Side-chain edits to a minibinder directed at a CREG-like beta-barrel protein

An isoleucine on a loop of the target, a CREG-like beta-barrel domain-containing protein from Pseudoalteromonas, lay at the centre of the site covered by a 70-residue minibinder. All structures and outcomes described here came from computation, and none from experiment.

Target sequence, possibly a single domain of the protein: MRDQALIEAKNQLHSSSVAVLSTHSQTLVGYPFGSTVQFVCNDDNNVYLFISDIAQHAKNLTANSALSLTVFNQTSDDDPQTARLTLVGDATKLTKIQSAPYLNAFVEKYPTAQEYMTLKDFNMWRISIVRARFIAGFGKIFWLEKNEWYTQTQLAQFDSTAD

Starting binder: MRKLTPSEQQDVEELAEILKGVRDEEEFKRLLRIHNPALENPYSEEMLREVRRLAGAPISDEIVREMVNR

This is the structural model for those sequences.
Amino acid sequence: MRDQALIEAKNQLHSSSVAVLSTHSQTLVGYPFGSTVQFVCNDDNNVYLFISDIAQHAKNLTANSALSLTVFNQTSDDDPQTARLTLVGDATKLTKIQSAPYLNAFVEKYPTAQEYMTLKDFNMWRISIVRARFIAGFGKIFWLEKNEWYTQTQLAQFDSTAD
Amino acid sequence: MRKLTPSEQQDVEELAEILKGVRDEEEFKRLLRIHNPALENPYSEEMLREVRRLAGAPISDEIVREMVNR
């Protein structure tokens, strides 16, 4: 059932801390650029990064907001059917004022971030989800759509802020 | 003294902007450590001397050499 897959995918996202971010390389045009990132989730069903403006993945996202974020389960490396979640979405850099609640959550999850949280070049990025691919095991393969990932209230808010 | 590559020059310019106004040697070292993983190049003496010059940082040659990656 798709409802259970959606619950499992969100649970995997919320229980994970490190992911692989794929962005469009600006220095090697046409190639993907993979990097590891820490992230936090929020009740708005978005994902948040805290990264330096001078890092390659931040420069790539500035030029092209499209990305994927791959979250994997580290339960066993000898199981080819290990659960995997790939989020496809767009990133938006937040202002310092917009960032405050998400930065607090980020530092709570990653206390070492206190060493760099006030640096001007580190900024929060919001990832809004376009589509998710969830593999929960053999024969359990799902494309989870935007209108499944977000609540109706959240979807309505996206439309009401658009011009 | 060798010329910086275009990639090194870009790293230098970005670092210098971050380090602009930093006068404390320990803060300078701290910021260099935090940002090294974000950069394309390892720190060379040539790069760090140029960062110091562009940032206007009053730090010693000893600190510059200490921060070179090997």

That isoleucine, target I54, was surrounded by binder residues E14 and I18 of helix 1, H35 and A38 of helix 2, and L39 of the following loop. Helix 2 also reached target E115, Y116, L119, D121 and F122. Each step edited the best binder so far, the incumbent, and was compared with it.

Step 1. E14R, L31I, L39A and E40F were made together. E14 had formed a salt bridge with target K59 and, like L39, lain against target I54; L31 had met target L119, and E40 had grazed target Q56. When the set was assessed, the binder was predicted to underperform the incumbent. No reliable pose emerged. Arginine beside K59 may have replaced attraction with repulsion, although its share of the loss could not be separated.

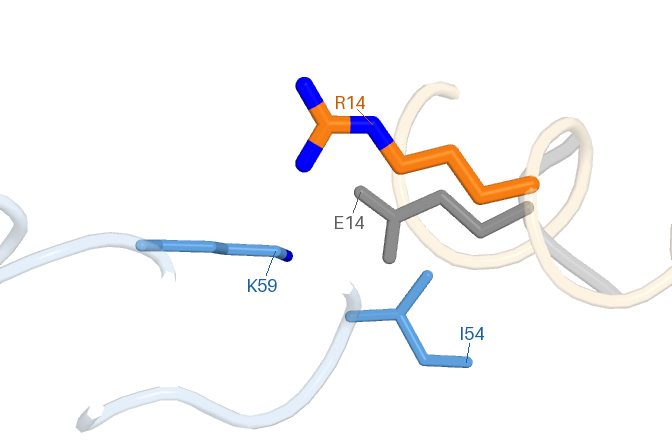
Binder edit E14R, with the old side chain in gray, the new one in orange, and target I54 and K59 in blue. In every panel, a dashed line is a polar contact in that particular model; a bond that most other predictions lack is treated as absent in the text.

Step 2. H35V replaced the helix 2 histidine that had rested on target I54 and F122 and hydrogen-bonded to target D121. This edit was expected to weaken the complex greatly. The binder could no longer be placed with confidence. Valine is short, branched and unable to form a side-chain hydrogen bond, so it probably left D121 without its partner.

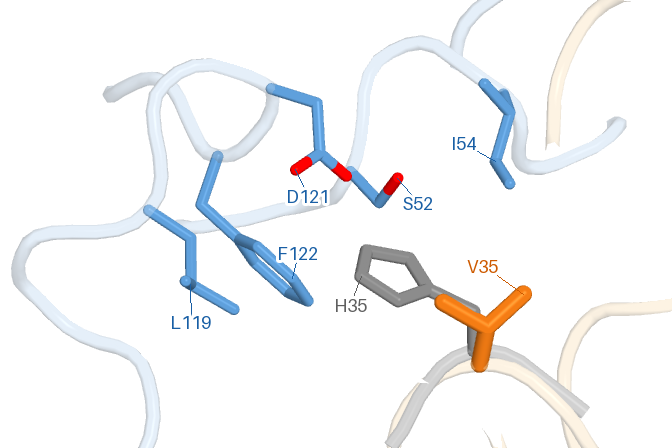
H35V laid onto the earlier design's pose, with target S52, I54, L119, D121 and F122.

Step 3. H35N put a small amide in place of the same histidine, between target I54, D121 and F122. The prediction for H35N on the target was a probable large impairment, and the pose was uncertain. Asparagine can donate a hydrogen bond, so polarity alone seemed insufficient; the reach and flat surface of a ring probably mattered too.

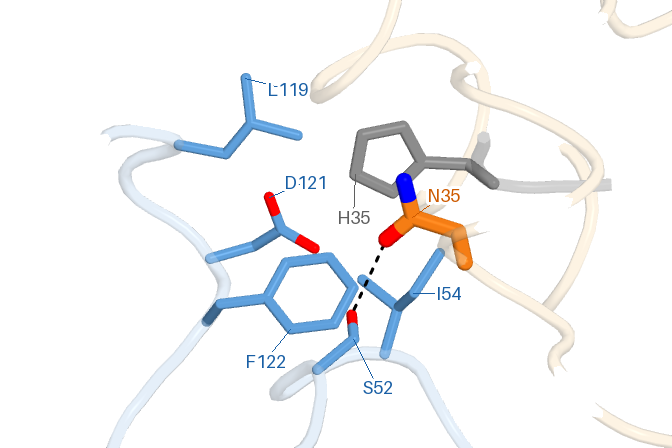
H35N among target S52, I54, L119, D121 and F122.

Step 4. Q10W and I18H both altered helix 1, where Q10 had only brushed target K59 and I18 had leaned on target I54 and D121. On assessment, the modelled binder fell far short of the incumbent. Its contacts could not be assigned. A polar ring at position 18 may have covered I54 poorly, though the bulky tryptophan could also have contributed.

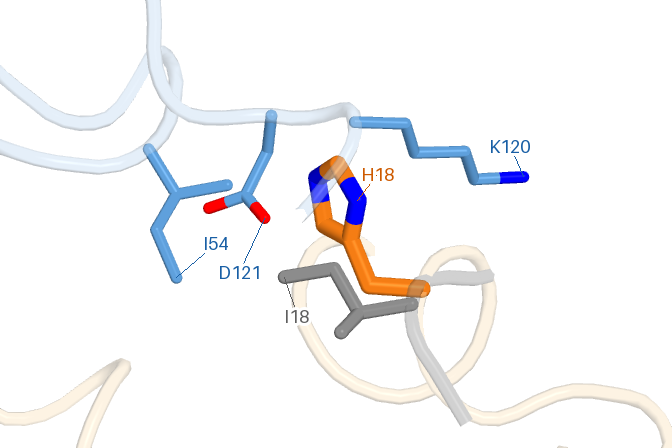
I18H beside target I54, K120 and D121.

Step 5. E14D, R30K, I34A and E40Y were combined. E14 had engaged target I54 and K59, and E40 had skimmed target Q56; in helix 2, R30 had hydrogen-bonded to the backbone of target E115, and I34 had nestled among target Y116, L119 and F122. The edits were expected to leave the strength of the complex about unchanged, and were not kept. In a shifted pose, D14 retained both contacts, K30 lay against E115, A34 met Y116 and F122 but not L119, and Y40 reached target H57. Binder D11 gained a hydrogen bond to target Q56, binder L15 and L39 met target I54 and V18 respectively, and binder A38 left target I54 and A55. The conserved negative charge and the new contacts may have offset the lost packing.

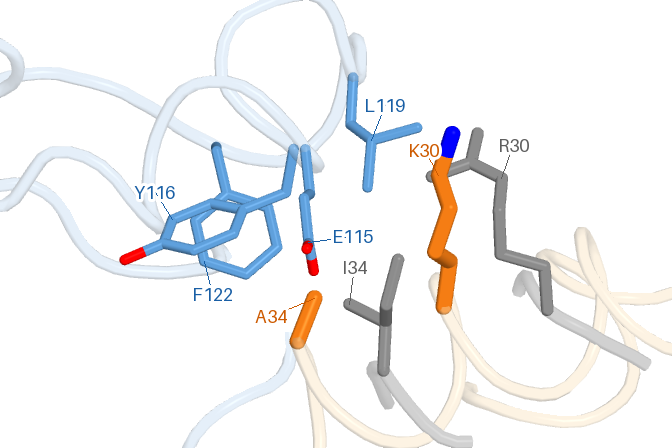
I34A and R30K with target E115, Y116, L119 and F122.

Step 6. I18P in helix 1 and L39F in the loop changed residues that had both touched target I54, with I18 also meeting target D121. On this target the pair was computed to be a probable severe impairment. No dependable binding geometry was found. Proline lacks the backbone amide hydrogen that a helix uses and may have distorted helix 1, but it was not tested apart from the phenylalanine.

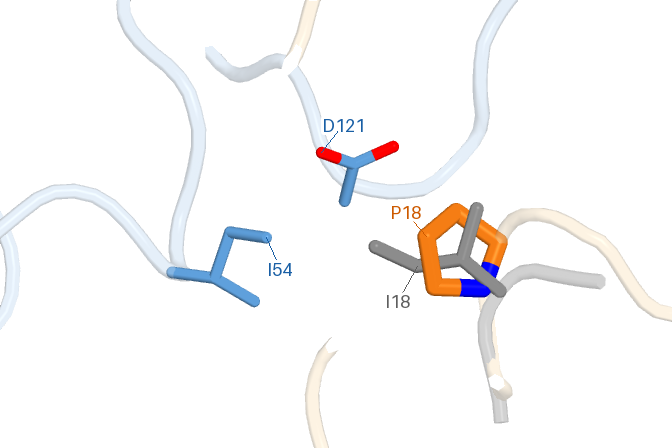
I18P next to target I54 and D121.

Step 7. H35Y exchanged the histidine that had contacted target I54, D121 and F122 for tyrosine. Once assessed, the binder was predicted to perform like the incumbent, which was retained. Y35 kept the hydrogen bond to D121 and lay against target I54, L119, D121 and F122, while binder I18 lost D121 and binder A38 lost I54. Unlike valine or asparagine, tyrosine offers a ring and a donor together, which probably let it stand in for histidine.

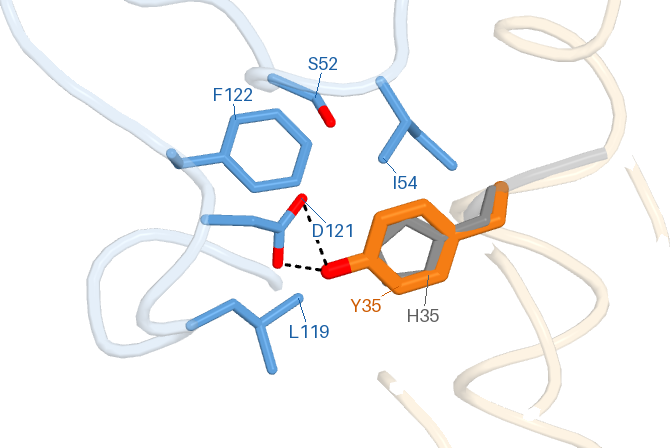
H35Y among target S52, I54, L119, D121 and F122.

Step 8. Q10S, I18P, H35Y and A38G were introduced at once. Q10 had been at the fringe of target K59, and the others had all bordered target I54, with I18 also touching target D121, H35 target D121 and F122, and A38 target A55. The combination was expected to weaken the complex substantially, and it yielded no trustworthy pose. Since H35Y alone had been tolerated, suspicion fell on proline and glycine, both of which tend to destabilize helices.

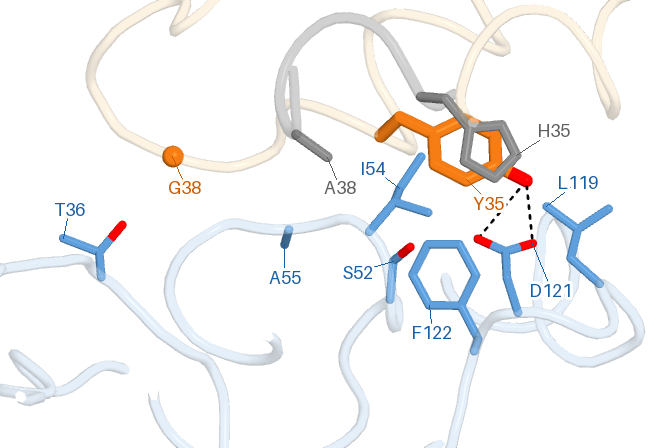
H35Y and A38G with target residues including I54, A55, D121 and F122.

Step 9. I34F placed an aromatic ring in helix 2 where isoleucine had fitted against target Y116, L119 and F122. For I34F on the target, the forecast was a probable large impairment. The new contacts were unresolved. Alanine had been accommodated here in step 5, albeit with other edits and a shifted pose, so excess bulk was a plausible cause.

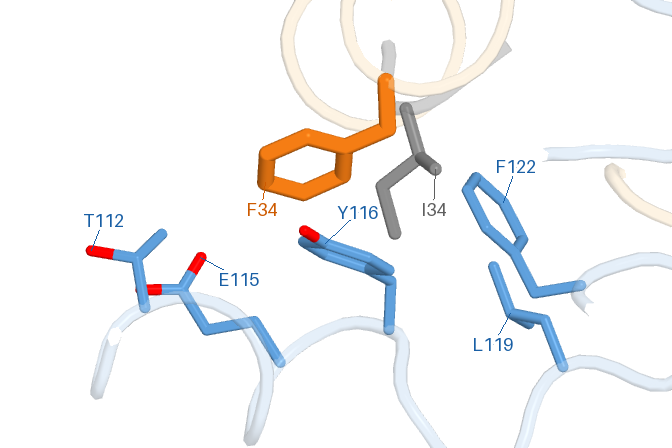
I34F facing target T112, E115, Y116, L119 and F122.

Step 10. I18A shortened the helix 1 residue that had met target I54 and D121, and A38H enlarged the helix 2 residue that had met target I54 and A55. Assessment predicted that this binder would underperform the incumbent. Its placement was unreliable. Reduced nonpolar cover of I54 or a poorly fitting histidine could each have been responsible.

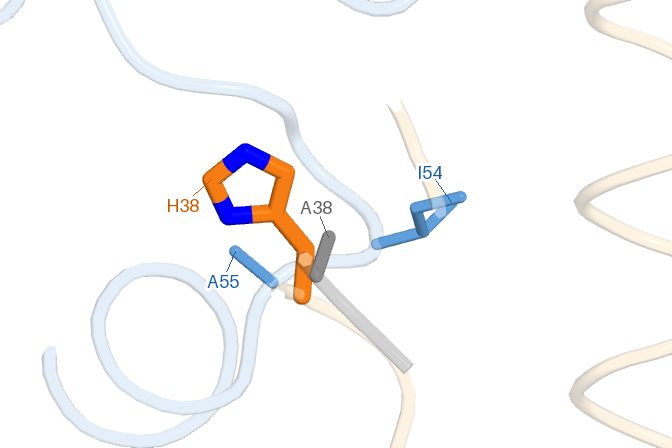
A38H beside target I54 and A55.

Step 11. E14A, H35W, A38S and E40L were applied together. Around target I54, E14 had paired with target K59, H35 had engaged target D121 and F122, and A38 had touched target A55; E40 had made marginal contact with target Q56. A much weaker complex was expected, and no convincing pose was obtained. Alanine could not preserve the salt bridge and tryptophan may have been too large for position 35, but neither effect was isolated.

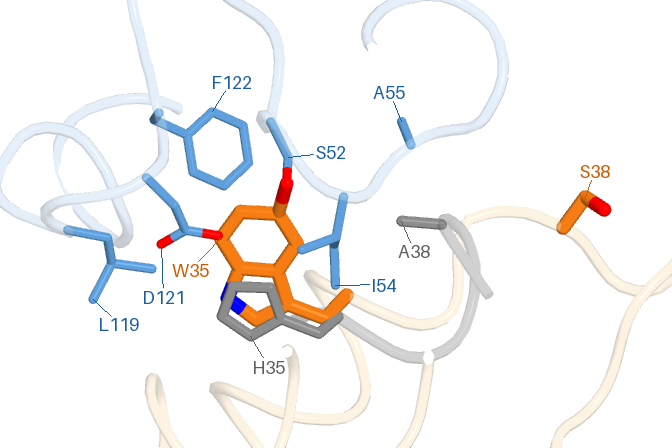
H35W and A38S with target residues including I54, A55, D121 and F122.

Step 12. A38I extended the helix 2 side chain whose methyl group had touched target I54 and A55. A38I on the target was predicted to be a probable improvement, and the variant became the incumbent. I38 kept those contacts and added target S52 and F122, although binder H35 drew away from I54. The branched hydrocarbon probably filled space that alanine had left open.

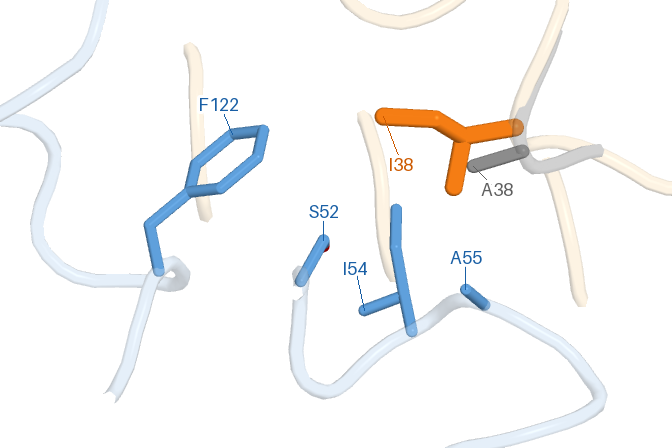
A38I with target S52, I54, A55 and F122.

Step 13. E14Y, I18L, L39M and E40K were made jointly. E14, I18 and L39 had flanked target I54, with E14 also bridging to target K59 and I18 touching target D121; in this incumbent, E40 had lain along target Q56 and hydrogen-bonded to it. When assessed, the binder was predicted to trail the incumbent by a wide margin. No firm pose was available. Loss of the acidic groups near K59 and Q56 was a possible cause, though the hydrophobic exchanges could not be cleared.

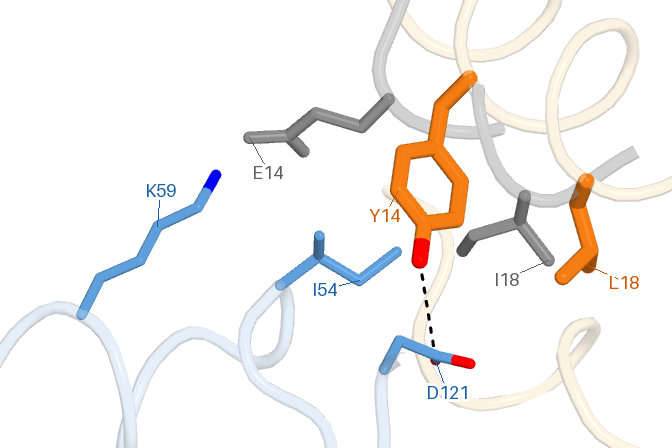
E14Y and I18L near target I54, K59 and D121.

Step 14. Q10T, E14K, H35K and E40R were combined. Q10 had grazed target K59, E14 had contacted target I54 and K59, and H35 and E40 had hydrogen-bonded to target D121 and Q56 respectively. These edits were expected to weaken the complex severely. The binder's position was left in doubt. Added positive charge may have repelled K59, and a flexible lysine at position 35, though complementary in charge to D121, lacked a ring.

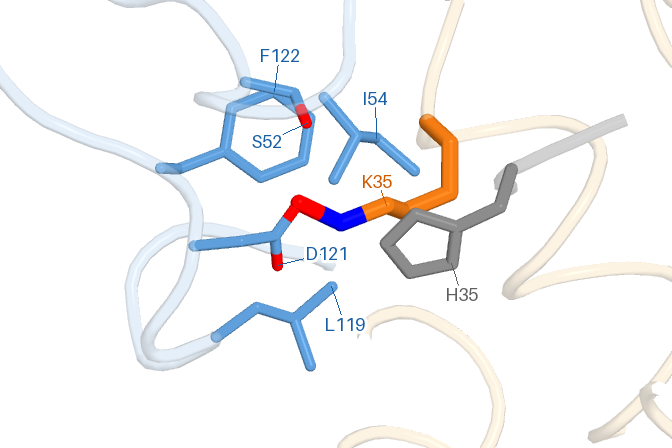
H35K among target S52, I54, L119, D121 and F122.

Step 15. I38R and E40V replaced the isoleucine seated against target S52, I54, A55 and F122 and the loop glutamate bonded to target Q56. The computed verdict on the target was a probable large impairment. R38 touched only A55 and F122, V40 met Q56 without a hydrogen bond, and binder H35 regained I54. A charge in a largely nonpolar recess and the missing hydrogen bond may both have been costly.

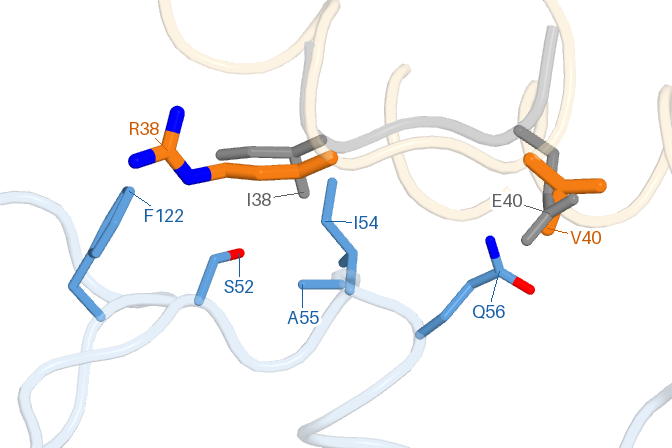
I38R and E40V with target S52, I54, A55, Q56 and F122.

Step 16. I38Y changed only the isoleucine that had contacted target S52, I54, A55 and F122. On assessment, the modelled binder greatly underperformed the incumbent. Y38 kept S52, A55 and F122 but not I54, which also lost binder L39 while regaining binder H35. The long, flat ring probably suited this space less well than a compact aliphatic group.

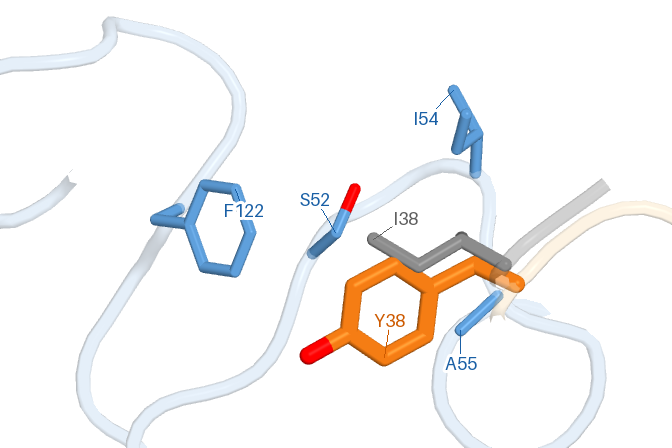
I38Y against target S52, I54, A55 and F122.

Step 17. N36E in helix 2 and M67Q in helix 4 changed residues that had made no persistent contact with the target. The pair was expected to strengthen the complex, and both edits were carried forward. Neither new residue engaged the target steadily, and binder L39 lost its contact with target I54. The contacts did not explain the gain; an effect on the binder's own fold or charge was conceivable.

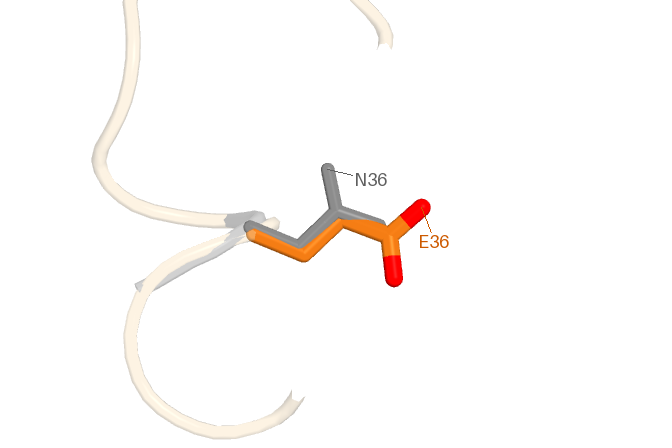
N36E, with no target residue near enough to be drawn.

Step 18. E26K reversed the charge of a helix 2 residue that had lacked any lasting target contact. E26K on the target was predicted to be a probable wash, and it was not adopted. K26 likewise found no stable partner, which probably accounted for the indifference to charge here.

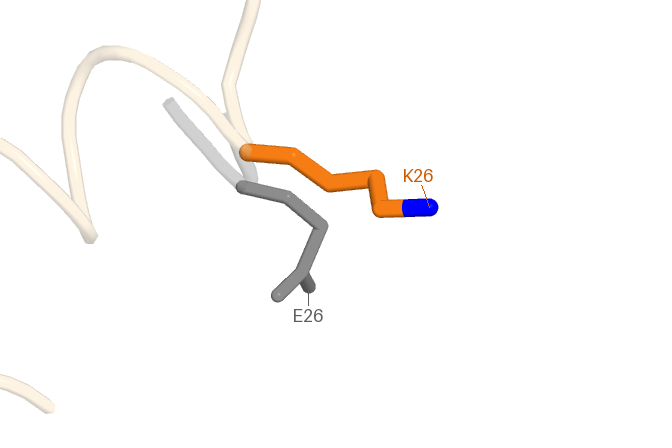
E26K, with no target residue close enough to appear.

Step 19. R30N and L31A in helix 2 accompanied R52F in helix 3 and D61E in helix 4. R30 had hydrogen-bonded to the backbone of target E115 and L31 had rested on target L119, whereas binder R52 and D61 had no regular target contacts. When the set was assessed, the binder was predicted to outperform the incumbent and replaced it. N30 preserved the backbone bond, A31 only skimmed L119, and F52 and E61 remained uninvolved. Binder H35 gained packing against target I54 and D121, while binder I38 lost target S52. Smaller side chains may have let helix 2 settle differently, but no single edit could be credited.

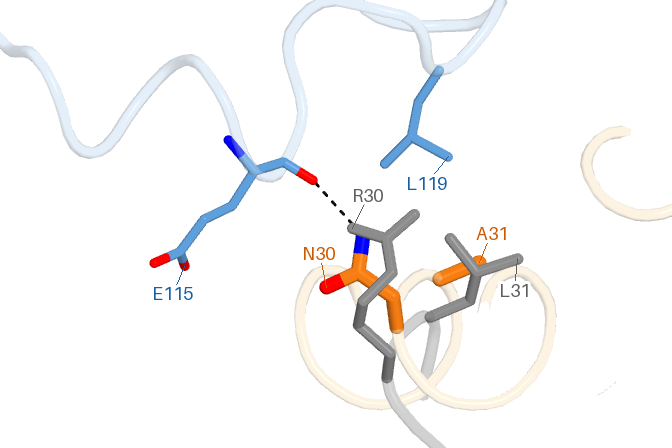
R30N and L31A beside target E115 and L119.

The design from step 19 was the best overall and was predicted to be far better than the start, with a confidently modelled interface. It carried R30N, L31A, N36E, A38I, R52F, D61E and M67Q.

Final binder: MRKLTPSEQQDVEELAEILKGVRDEEEFKNALRIHEPILENPYSEEMLREVFRLAGAPISEEIVREQVNR

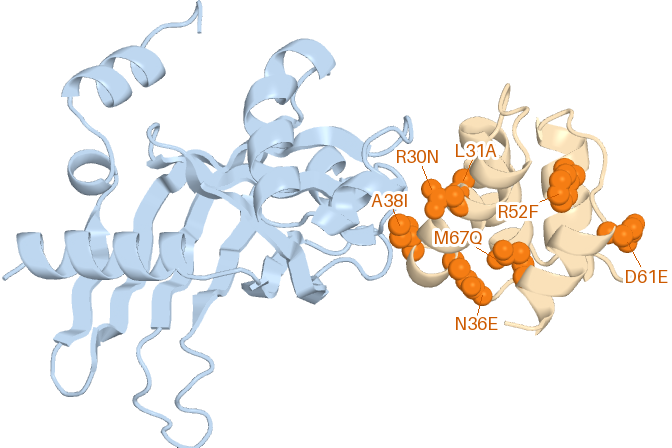
The whole final complex, with the target in pale blue, the binder in pale orange and the side chains that differ from the start as orange spheres.

For this target, the predictions favored compact hydrophobic side chains over the nonpolar part of the site: binder I38 against target I54 and A55, binder I18 against target I54, and binder I34 against target Y116, L119 and F122. At binder position 35 they favored a ring able to hydrogen-bond to target D121, with histidine and tyrosine about equal. An acid at binder position 14, paired with target K59, also appeared preferable, although positions 14 and 18 were only ever edited alongside others. At the rim of the final model, binder N30 and R33 held target E115 by a hydrogen bond to its backbone and a salt bridge respectively, binder E17 made a backbone hydrogen bond with target K120, and binder E40 bonded to target Q56.

On the evidence of single edits, the predictions disfavored valine or asparagine at binder position 35, phenylalanine at 34 and tyrosine at 38. Less certainly, from combined edits, they disfavored proline or glycine in the contacting helices, arginine at 38, and positive charge facing target K59.